Mutations in a nanobody designed against ThiS

The target is the thiamine biosynthesis protein ThiS from Eubacteriales.

Target sequence: MRVIVNGREEILAEGLPLRDFIHSKGLVPEAYVFMLNDRVLARDELDRIFLKENDRLEILRFVGGG

Starting nanobody, numbered sequentially along the chain: QVQLVESGGGLVQAGGSLRLSCAASGRTSRILATGWFRQAPGKEREFVAAINLVDGSTYYADSVKGRFTISRDNAKNTVYLQMNSLKPEDTAVYYCAAQTVKRLGKLTEETADYWGQGTQVTVSS

A model of the two together, with the target as the first chain:
Amino acid sequence: MRVIVNGREEILAEGLPLRDFIHSKGLVPEAYVFMLNDRVLARDELDRIFLKENDRLEILRFVGGG
Amino acid sequence: QVQLVESGGGLVQAGGSLRLSCAASGRTSRILATGWFRQAPGKEREFVAAINLVDGSTYYADSVKGRFTISRDNAKNTVYLQMNSLKPEDTAVYYCAAQTVKRLGKLTEETADYWGQGTQVTVSS
Repeated sequence: MRVIVNGREEILAEGLPLRDFIHSKGLVPEAYVFMLNDRVLARDELDRIFLKENDRLEILRFVGGG
Repeated sequence: QVQLVESGGGLVQAGGSLRLSCAASGRTSRILATGWFRQAPGKEREFVAAINLVDGSTYYADSVKGRFTISRDNAKNTVYLQMNSLKPEDTAVYYCAAQTVKRLGKLTEETADYWGQGTQVTVSS
């Protein structure tokens, strides 16, 4: 299936869980904000998200002092 | 664009309680955090409380810790400030503020992207 990640197309396995995608990229979820189709995801909902054809995923880094 | 509407302000005797609401409408899907600031007459606006909508963490000014509780109802796009054990020093206009993905980090006056018009809280002796 085709997914747009940070503005770039990626071909991913059908029905890929978002957690599995995050893990495959070596990302620590606590260091990022994830948006799916222009909606900010809560951290506790990441386990319930499955990527779909033409989903738009944006991965934003925390850069503040927190 | 996001609109924030505060409600629940009013006059209350010292020791009493009020619950403020901040209802968000418009393009709310990009909001990271929502919180409250207050401004007493002749003073600068100060931070009161915030809730991070990504991880649910909450932050409070020292002057309100233990008395105020911030919470959220994501289904209604609404954030609440439960204010207990109110003191005359809590008298102020309370402003709701929202931070979007435009500015990451903690919610501050500098990272807030949207503001409500404020609701008056008056605590009498």

All structures and binding outcomes here are in silico predictions, based on a model's assessment of the interface rather than on measurement.

1. The mutant S29N/R30K/D55G/G105N ranks far worse than the starting design, which remains the incumbent. In the starting nanobody, S29 of CDR1 hydrogen-bonds to the backbone of target D38 and lies against target R39, while its own backbone pairs with that of target V40. Its neighbor R30 rests on target M35 and forms a salt bridge with D38, and D55 of CDR2 forms another with target R43. G105 of CDR3 only grazes the target. The mutant cannot be placed with confidence. Glycine at 55 necessarily gives up a salt bridge, but the loss cannot be assigned to any single mutation.

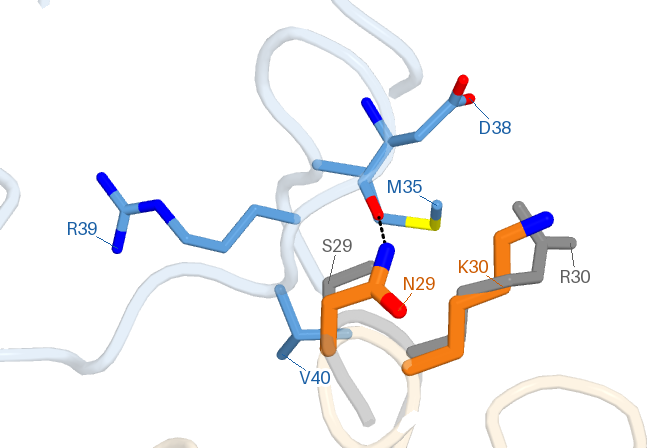
Close-up of S29N and R30K with target M35, D38, R39 and V40, showing old side chains in gray, new ones in orange and target residues in blue. In every panel, a dashed line is a polar contact in that particular model; the text follows the consensus of the predictions, so the two can differ.

2. R27I/S29V/L32I/L104Y is predicted to weaken binding greatly and is discarded. In the incumbent's CDR1, R27 makes a second salt bridge to target D38, and L32 sits against target V33 and V40. L104 of CDR3 just reaches target L60 and R61. The mutant has no reliable pose. Exchanging a charge and a hydroxyl for branched hydrocarbons plausibly suits the acidic D38 poorly, although the other two mutations may also contribute.

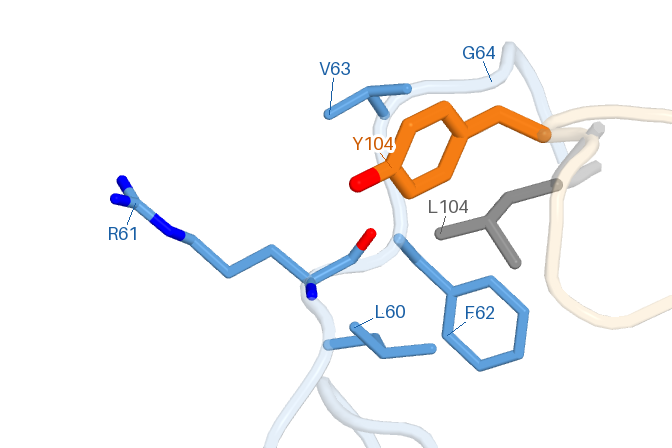
Close-up of L104Y, with the mutant laid onto the earlier design's pose beside target L60 to G64.

3. A33Q, in CDR1, ranks worse than the incumbent, which stays in place. Neither alanine nor glutamine at this nanobody position makes a steady contact with the target, so the contacts do not explain the result.

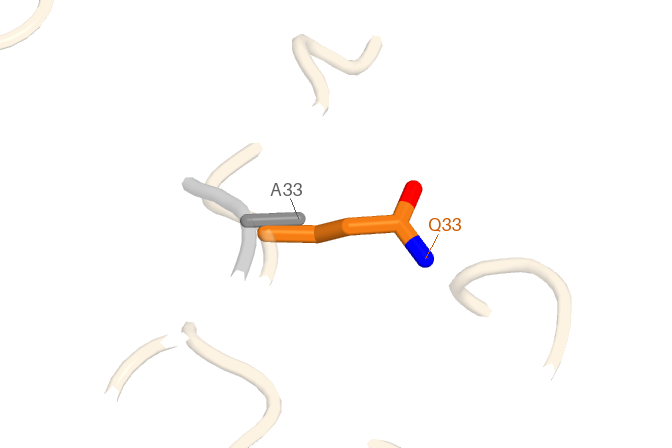
Close-up of A33Q, with no target residue near enough to be drawn.

4. With S29G, predicted binding is essentially unchanged, and the incumbent is retained. Glycine gives up the serine's hydrogen bond to the backbone of target D38 and its contact with target R39, but keeps the backbone pairing with target V40. The useful part of this position therefore appears to be its main chain.

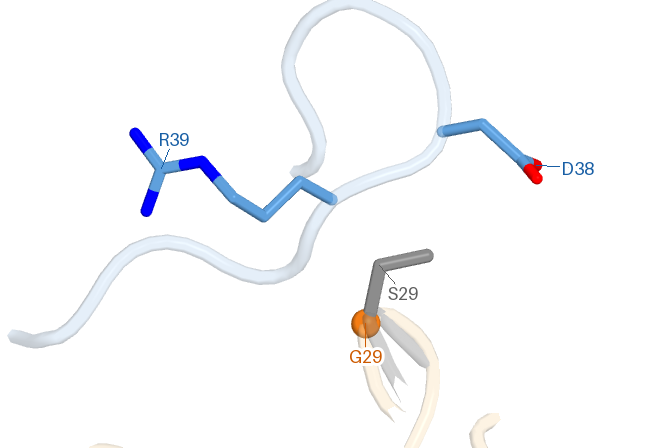
Close-up of S29G with target D38 and R39.

5. The combination R27N/S29K/V101F/K106H ranks far worse and is set aside. It removes the charge that nanobody R27 offers to target D38 and puts a lysine where S29 lay against the positively charged target R39. In CDR3, a bulky ring replaces V101, which fits against the target's strand residues M35 and L60, while K106 had no lasting contact to lose. Repulsion and crowding are both conceivable, but the model finds no dependable pose in which to examine them.

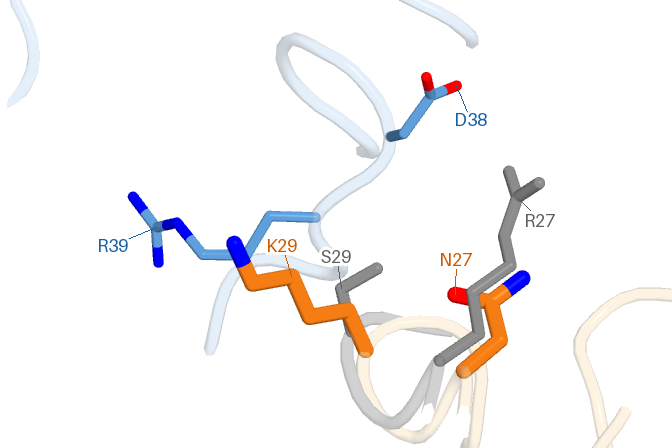
Close-up of S29K and R27N with target D38 and R39.

6. E109V makes no appreciable difference to predicted binding and is not adopted. This CDR3 position stays clear of the target with either side chain, which is consistent with its tolerating the exchange of an acid for a hydrophobic group.

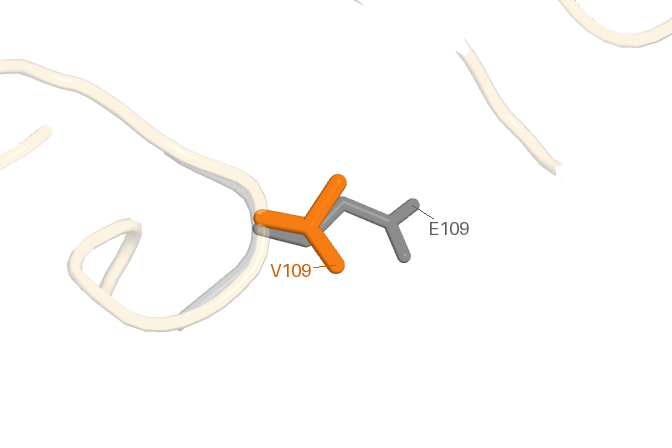
Close-up of E109V, with no target residue within drawing range.

7. L53Y, in CDR2, is predicted to strengthen binding, and the mutant becomes the incumbent. The tyrosine only brushes target A42, as the leucine did. The new contacts appear next door, where nanobody V54, already hydrogen-bonded backbone to backbone with target R43, now also presses against R43 and target V33. The benefit seems to be indirect, perhaps because the aromatic ring seats the loop more closely on the target.

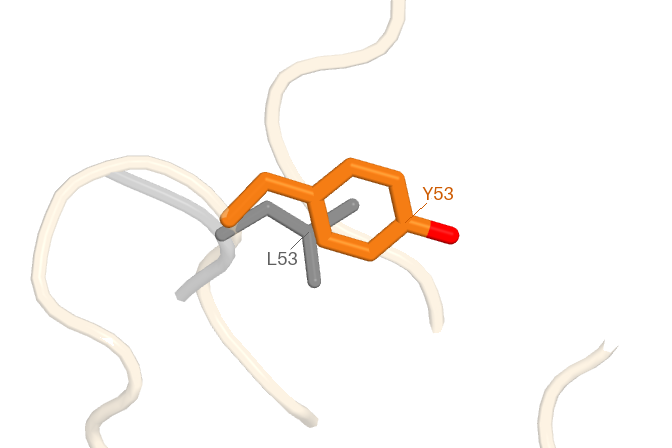
Close-up of L53Y, with no target residue close enough to be shown.

8. L104H ranks worse, so the leucine stays. In the incumbent, this CDR3 leucine lies against target L60, whereas histidine makes only glancing contact with target R61 and V63. Nanobody V54 and K106 pick up contacts with target F62 and G65, respectively, but V54 loses its packing against target R43 and nanobody D55 loses its salt bridge to the same arginine. A polar ring is probably a poor partner for L60, and its effect appears to extend to CDR2.

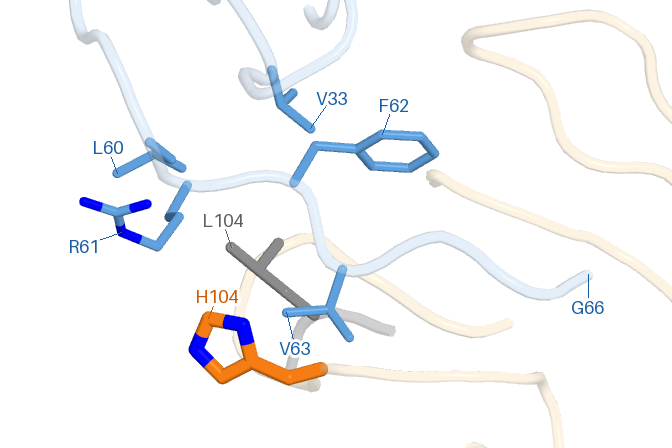
Close-up of L104H with target V33, L60, R61, F62, V63 and G66.

9. The CDR3 mutant R103H ranks about level with the incumbent and does not replace it. Neither side chain engages the target steadily, so the arginine's positive charge appears dispensable.

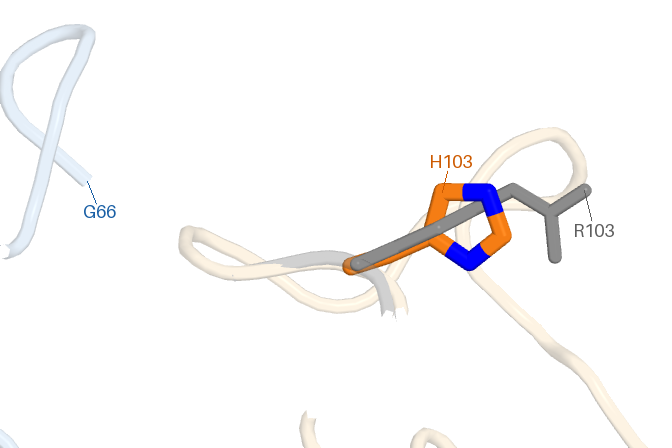
Close-up of R103H with target G66.

10. A large loss of predicted binding follows R27Y/S29Y/L32F/V101I, and the incumbent stands. Aromatic rings replace the CDR1 residues that meet target D38, R39, V40 and V33, and a slightly larger side chain replaces nanobody V101 beside target M35 and L60. No trustworthy pose emerges. The added bulk may prevent CDR1 from approaching the target's backbone, but none of these mutations is tested alone.

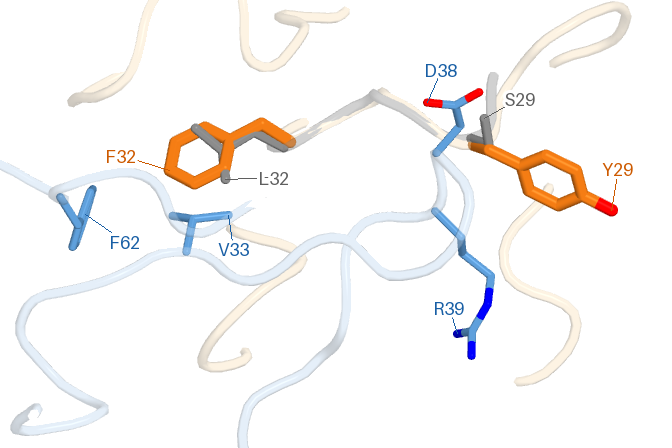
Close-up of S29Y and L32F with target V33, D38, R39 and F62.

11. R30H is predicted to weaken binding and is rejected. Histidine preserves this CDR1 position's packing against target M35 and D38, but offers a hydrogen bond to the D38 backbone in place of the arginine's salt bridge. The bridge from nanobody R27 to D38 disappears too. Since the packing survives, the likely cost is the loss of charge pairing, which a shorter and mostly neutral side chain cannot readily supply.

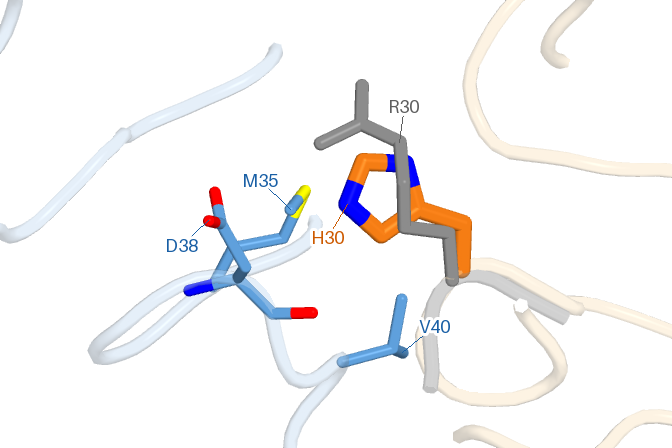
Close-up of R30H with target M35, D38 and V40.

12. R27K/S29V/V54I/R103Q ranks far below the incumbent and is not carried forward. The mutations alter nanobody R27 and S29 beside target D38 and enlarge V54, which lies against target V33 and R43 and bonds to the R43 backbone. R103 has no steady partner. Although R27K keeps the charge and V54I adds only a methylene group, the model cannot settle on a pose. Both sites may be sensitive to shape, but their effects cannot be separated here.

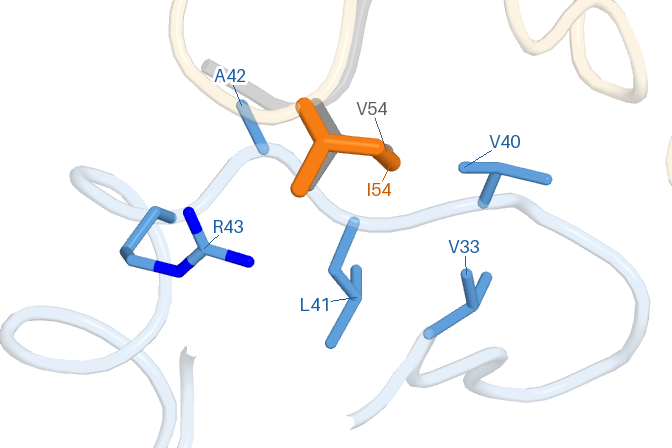
Close-up of V54I with target V33 and V40 to R43.

13. Predicted binding weakens with V101A, and the valine is kept. In the incumbent, this CDR3 residue spans target M35 and L60, whereas alanine reaches only M35. The valine's extra methyl groups evidently help to cover this hydrophobic patch on the target's strands.

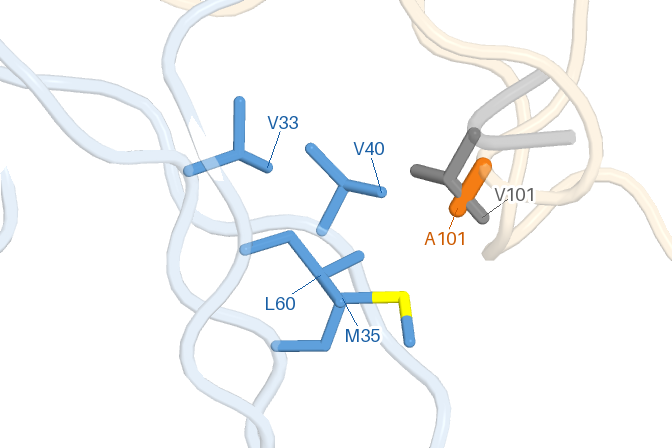
Close-up of V101A with target V33, M35, V40 and L60.

14. R103N leaves the ranking about where it was, and the incumbent is unchanged. Like arginine and histidine, asparagine at this nanobody position finds no lasting partner on the target, which again suggests that the side chain contributes little to the interface.

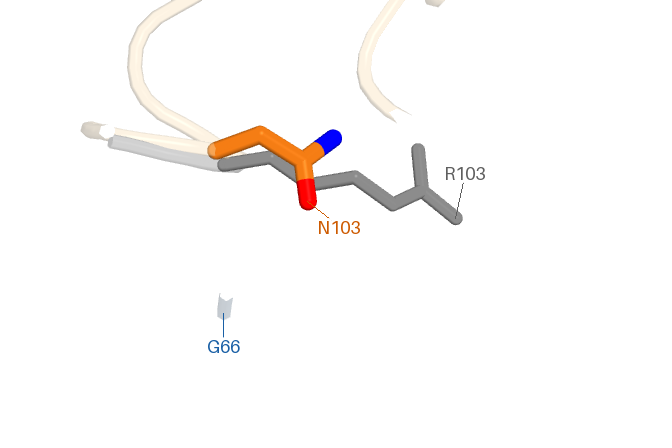
Close-up of R103N with target G66.

15. The mutant S29G/A33Q/N52L/R103Y ranks better and becomes the incumbent, with all four mutations carried forward. In CDR2, L52 lies against target F62 and G66, where asparagine made no steady contact. Nanobody Y53 now settles against target V40 and A42, and D55 against target R43. G29 keeps its backbone bond to target V40, while Q33 and Y103 remain out of contact. There are losses as well, since nanobody R27 no longer bridges to target D38, R30 leaves target M35, and V54 leaves target V33. The hydrophobic pairing of L52 with F62 is a plausible source of the gain, but no mutant isolates it. A33Q ranked worse on its own, so its inclusion is no evidence that it helps.

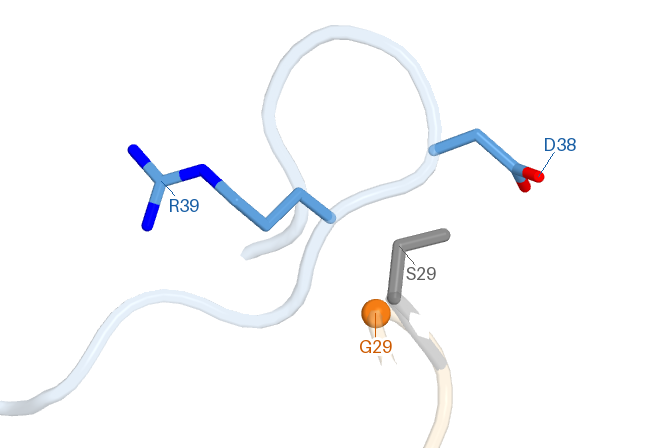
Close-up of S29G with target D38 and R39.

16. L52G/V54A/Y59V/G105L is predicted to weaken binding severely, and the incumbent holds. It removes the CDR2 leucine that meets target F62 and G66 and trims V54, whose backbone bonds to target R43. Of the other nanobody residues changed, Y59 had no steady contact and G105 only skimmed target V63. The mutant's placement is uncertain. Stripping hydrophobic bulk from CDR2 could account for the result, as could replacing a flexible glycine in CDR3.

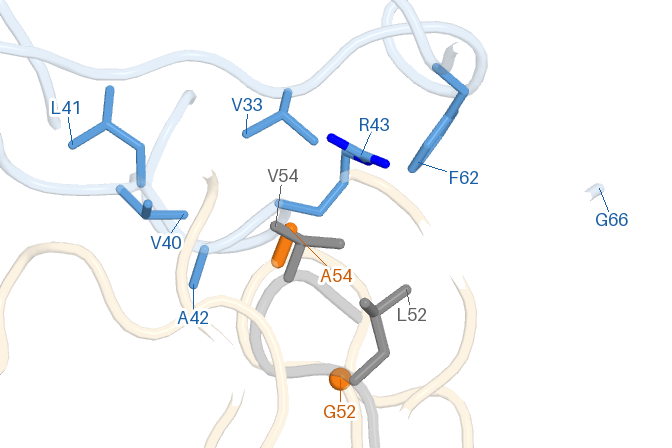
Close-up of V54A and L52G with target V33, V40 to R43, F62 and G66.

17. R30S ranks worse, and the arginine is retained. The incumbent's R30 both rests against target D38 and forms a salt bridge with it, whereas serine makes only marginal contact with target M35, D38 and V40. As with histidine, the result suggests that this position needs reach and a positive charge.

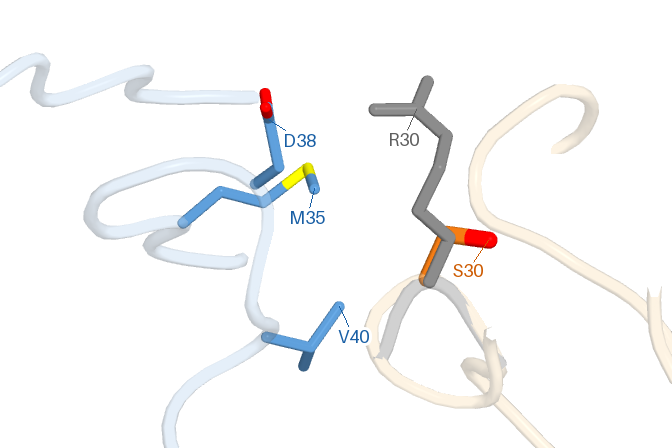
Close-up of R30S with target M35, D38 and V40.

18. L104M is predicted to strengthen binding and gives a new incumbent. Where leucine rested only on target L60, methionine lies against target V33, L60, R61 and F62, and its backbone hydrogen-bonds to that of target V63. Contacts lost in trial 15 also return: nanobody R27 bridges to target D38, R30 meets target M35, and V54 meets target V33. A flexible, unbranched hydrophobic chain seems to follow this surface better than a forked leucine or a polar histidine ring, and may thereby let the other loops sit more closely.

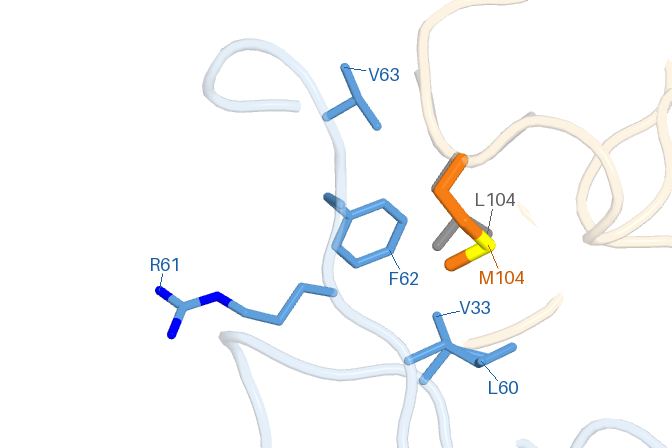
Close-up of L104M with target V33 and L60 to V63.

19. R30D ranks far worse than the incumbent and is discarded. The arginine's salt bridge to target D38 and its packing against D38 and target M35 give way to faint contacts with those residues and target V40. Nanobody R27 loses its bridge to D38 as well. Aspartate is short, like serine, and also places a negative charge near the target's own, which probably explains the larger penalty.

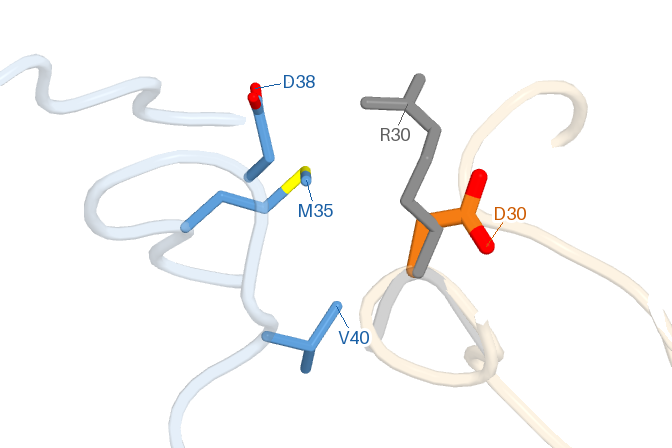
Close-up of R30D with target M35, D38 and V40.

The best design overall is the mutant from trial 18, which carries S29G/A33Q/N52L/L53Y/R103Y/L104M relative to the starting nanobody. It ranks far better than the start, and its interface is predicted with confidence.

Final sequence: QVQLVESGGGLVQAGGSLRLSCAASGRTGRILQTGWFRQAPGKEREFVAAILYVDGSTYYADSVKGRFTISRDNAKNTVYLQMNSLKPEDTAVYYCAAQTVKYMGKLTEETADYWGQGTQVTVSS

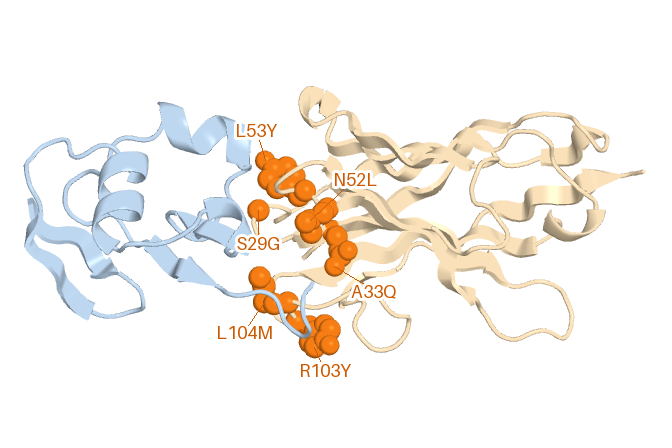
The whole final complex, with the target in pale blue, the nanobody in pale orange and the side chains that differ from the start as orange spheres.

Against ThiS, the predictions favor a binder that covers the hydrophobic surface formed by target V33, M35, L60 and F62 and pairs with the charged target residues D38 and R43. In the nanobody's CDR3, this means methionine at 104 and valine at 101. In CDR1, it means arginine at 30 facing D38, accompanied by R27, with L32 against target V33 and F62. Position 29 does equally well with glycine or serine, both of which pair with the backbone of target V40. In CDR2, the favored arrangement has leucine at 52 against target F62, tyrosine at 53 against target V40 and A42, valine at 54 against target V33 and bonded to the R43 backbone, and aspartate at 55 bridging to R43. Single mutations support the choices at 30, 53, 101 and 104, whereas those at 27, 32, 52, 54 and 55 rest on contacts and combined mutants.

Nanobody positions 103 and 109 tolerate the substitutions tried there. The predictions disfavor shortening 101, placing histidine at 104, and replacing the arginine at 30 with a short or neutral residue or, above all, an acid. They also argue for caution in changing several contact residues at once, particularly with a side chain larger than serine at 29, since every such mutant lacks a reliable pose.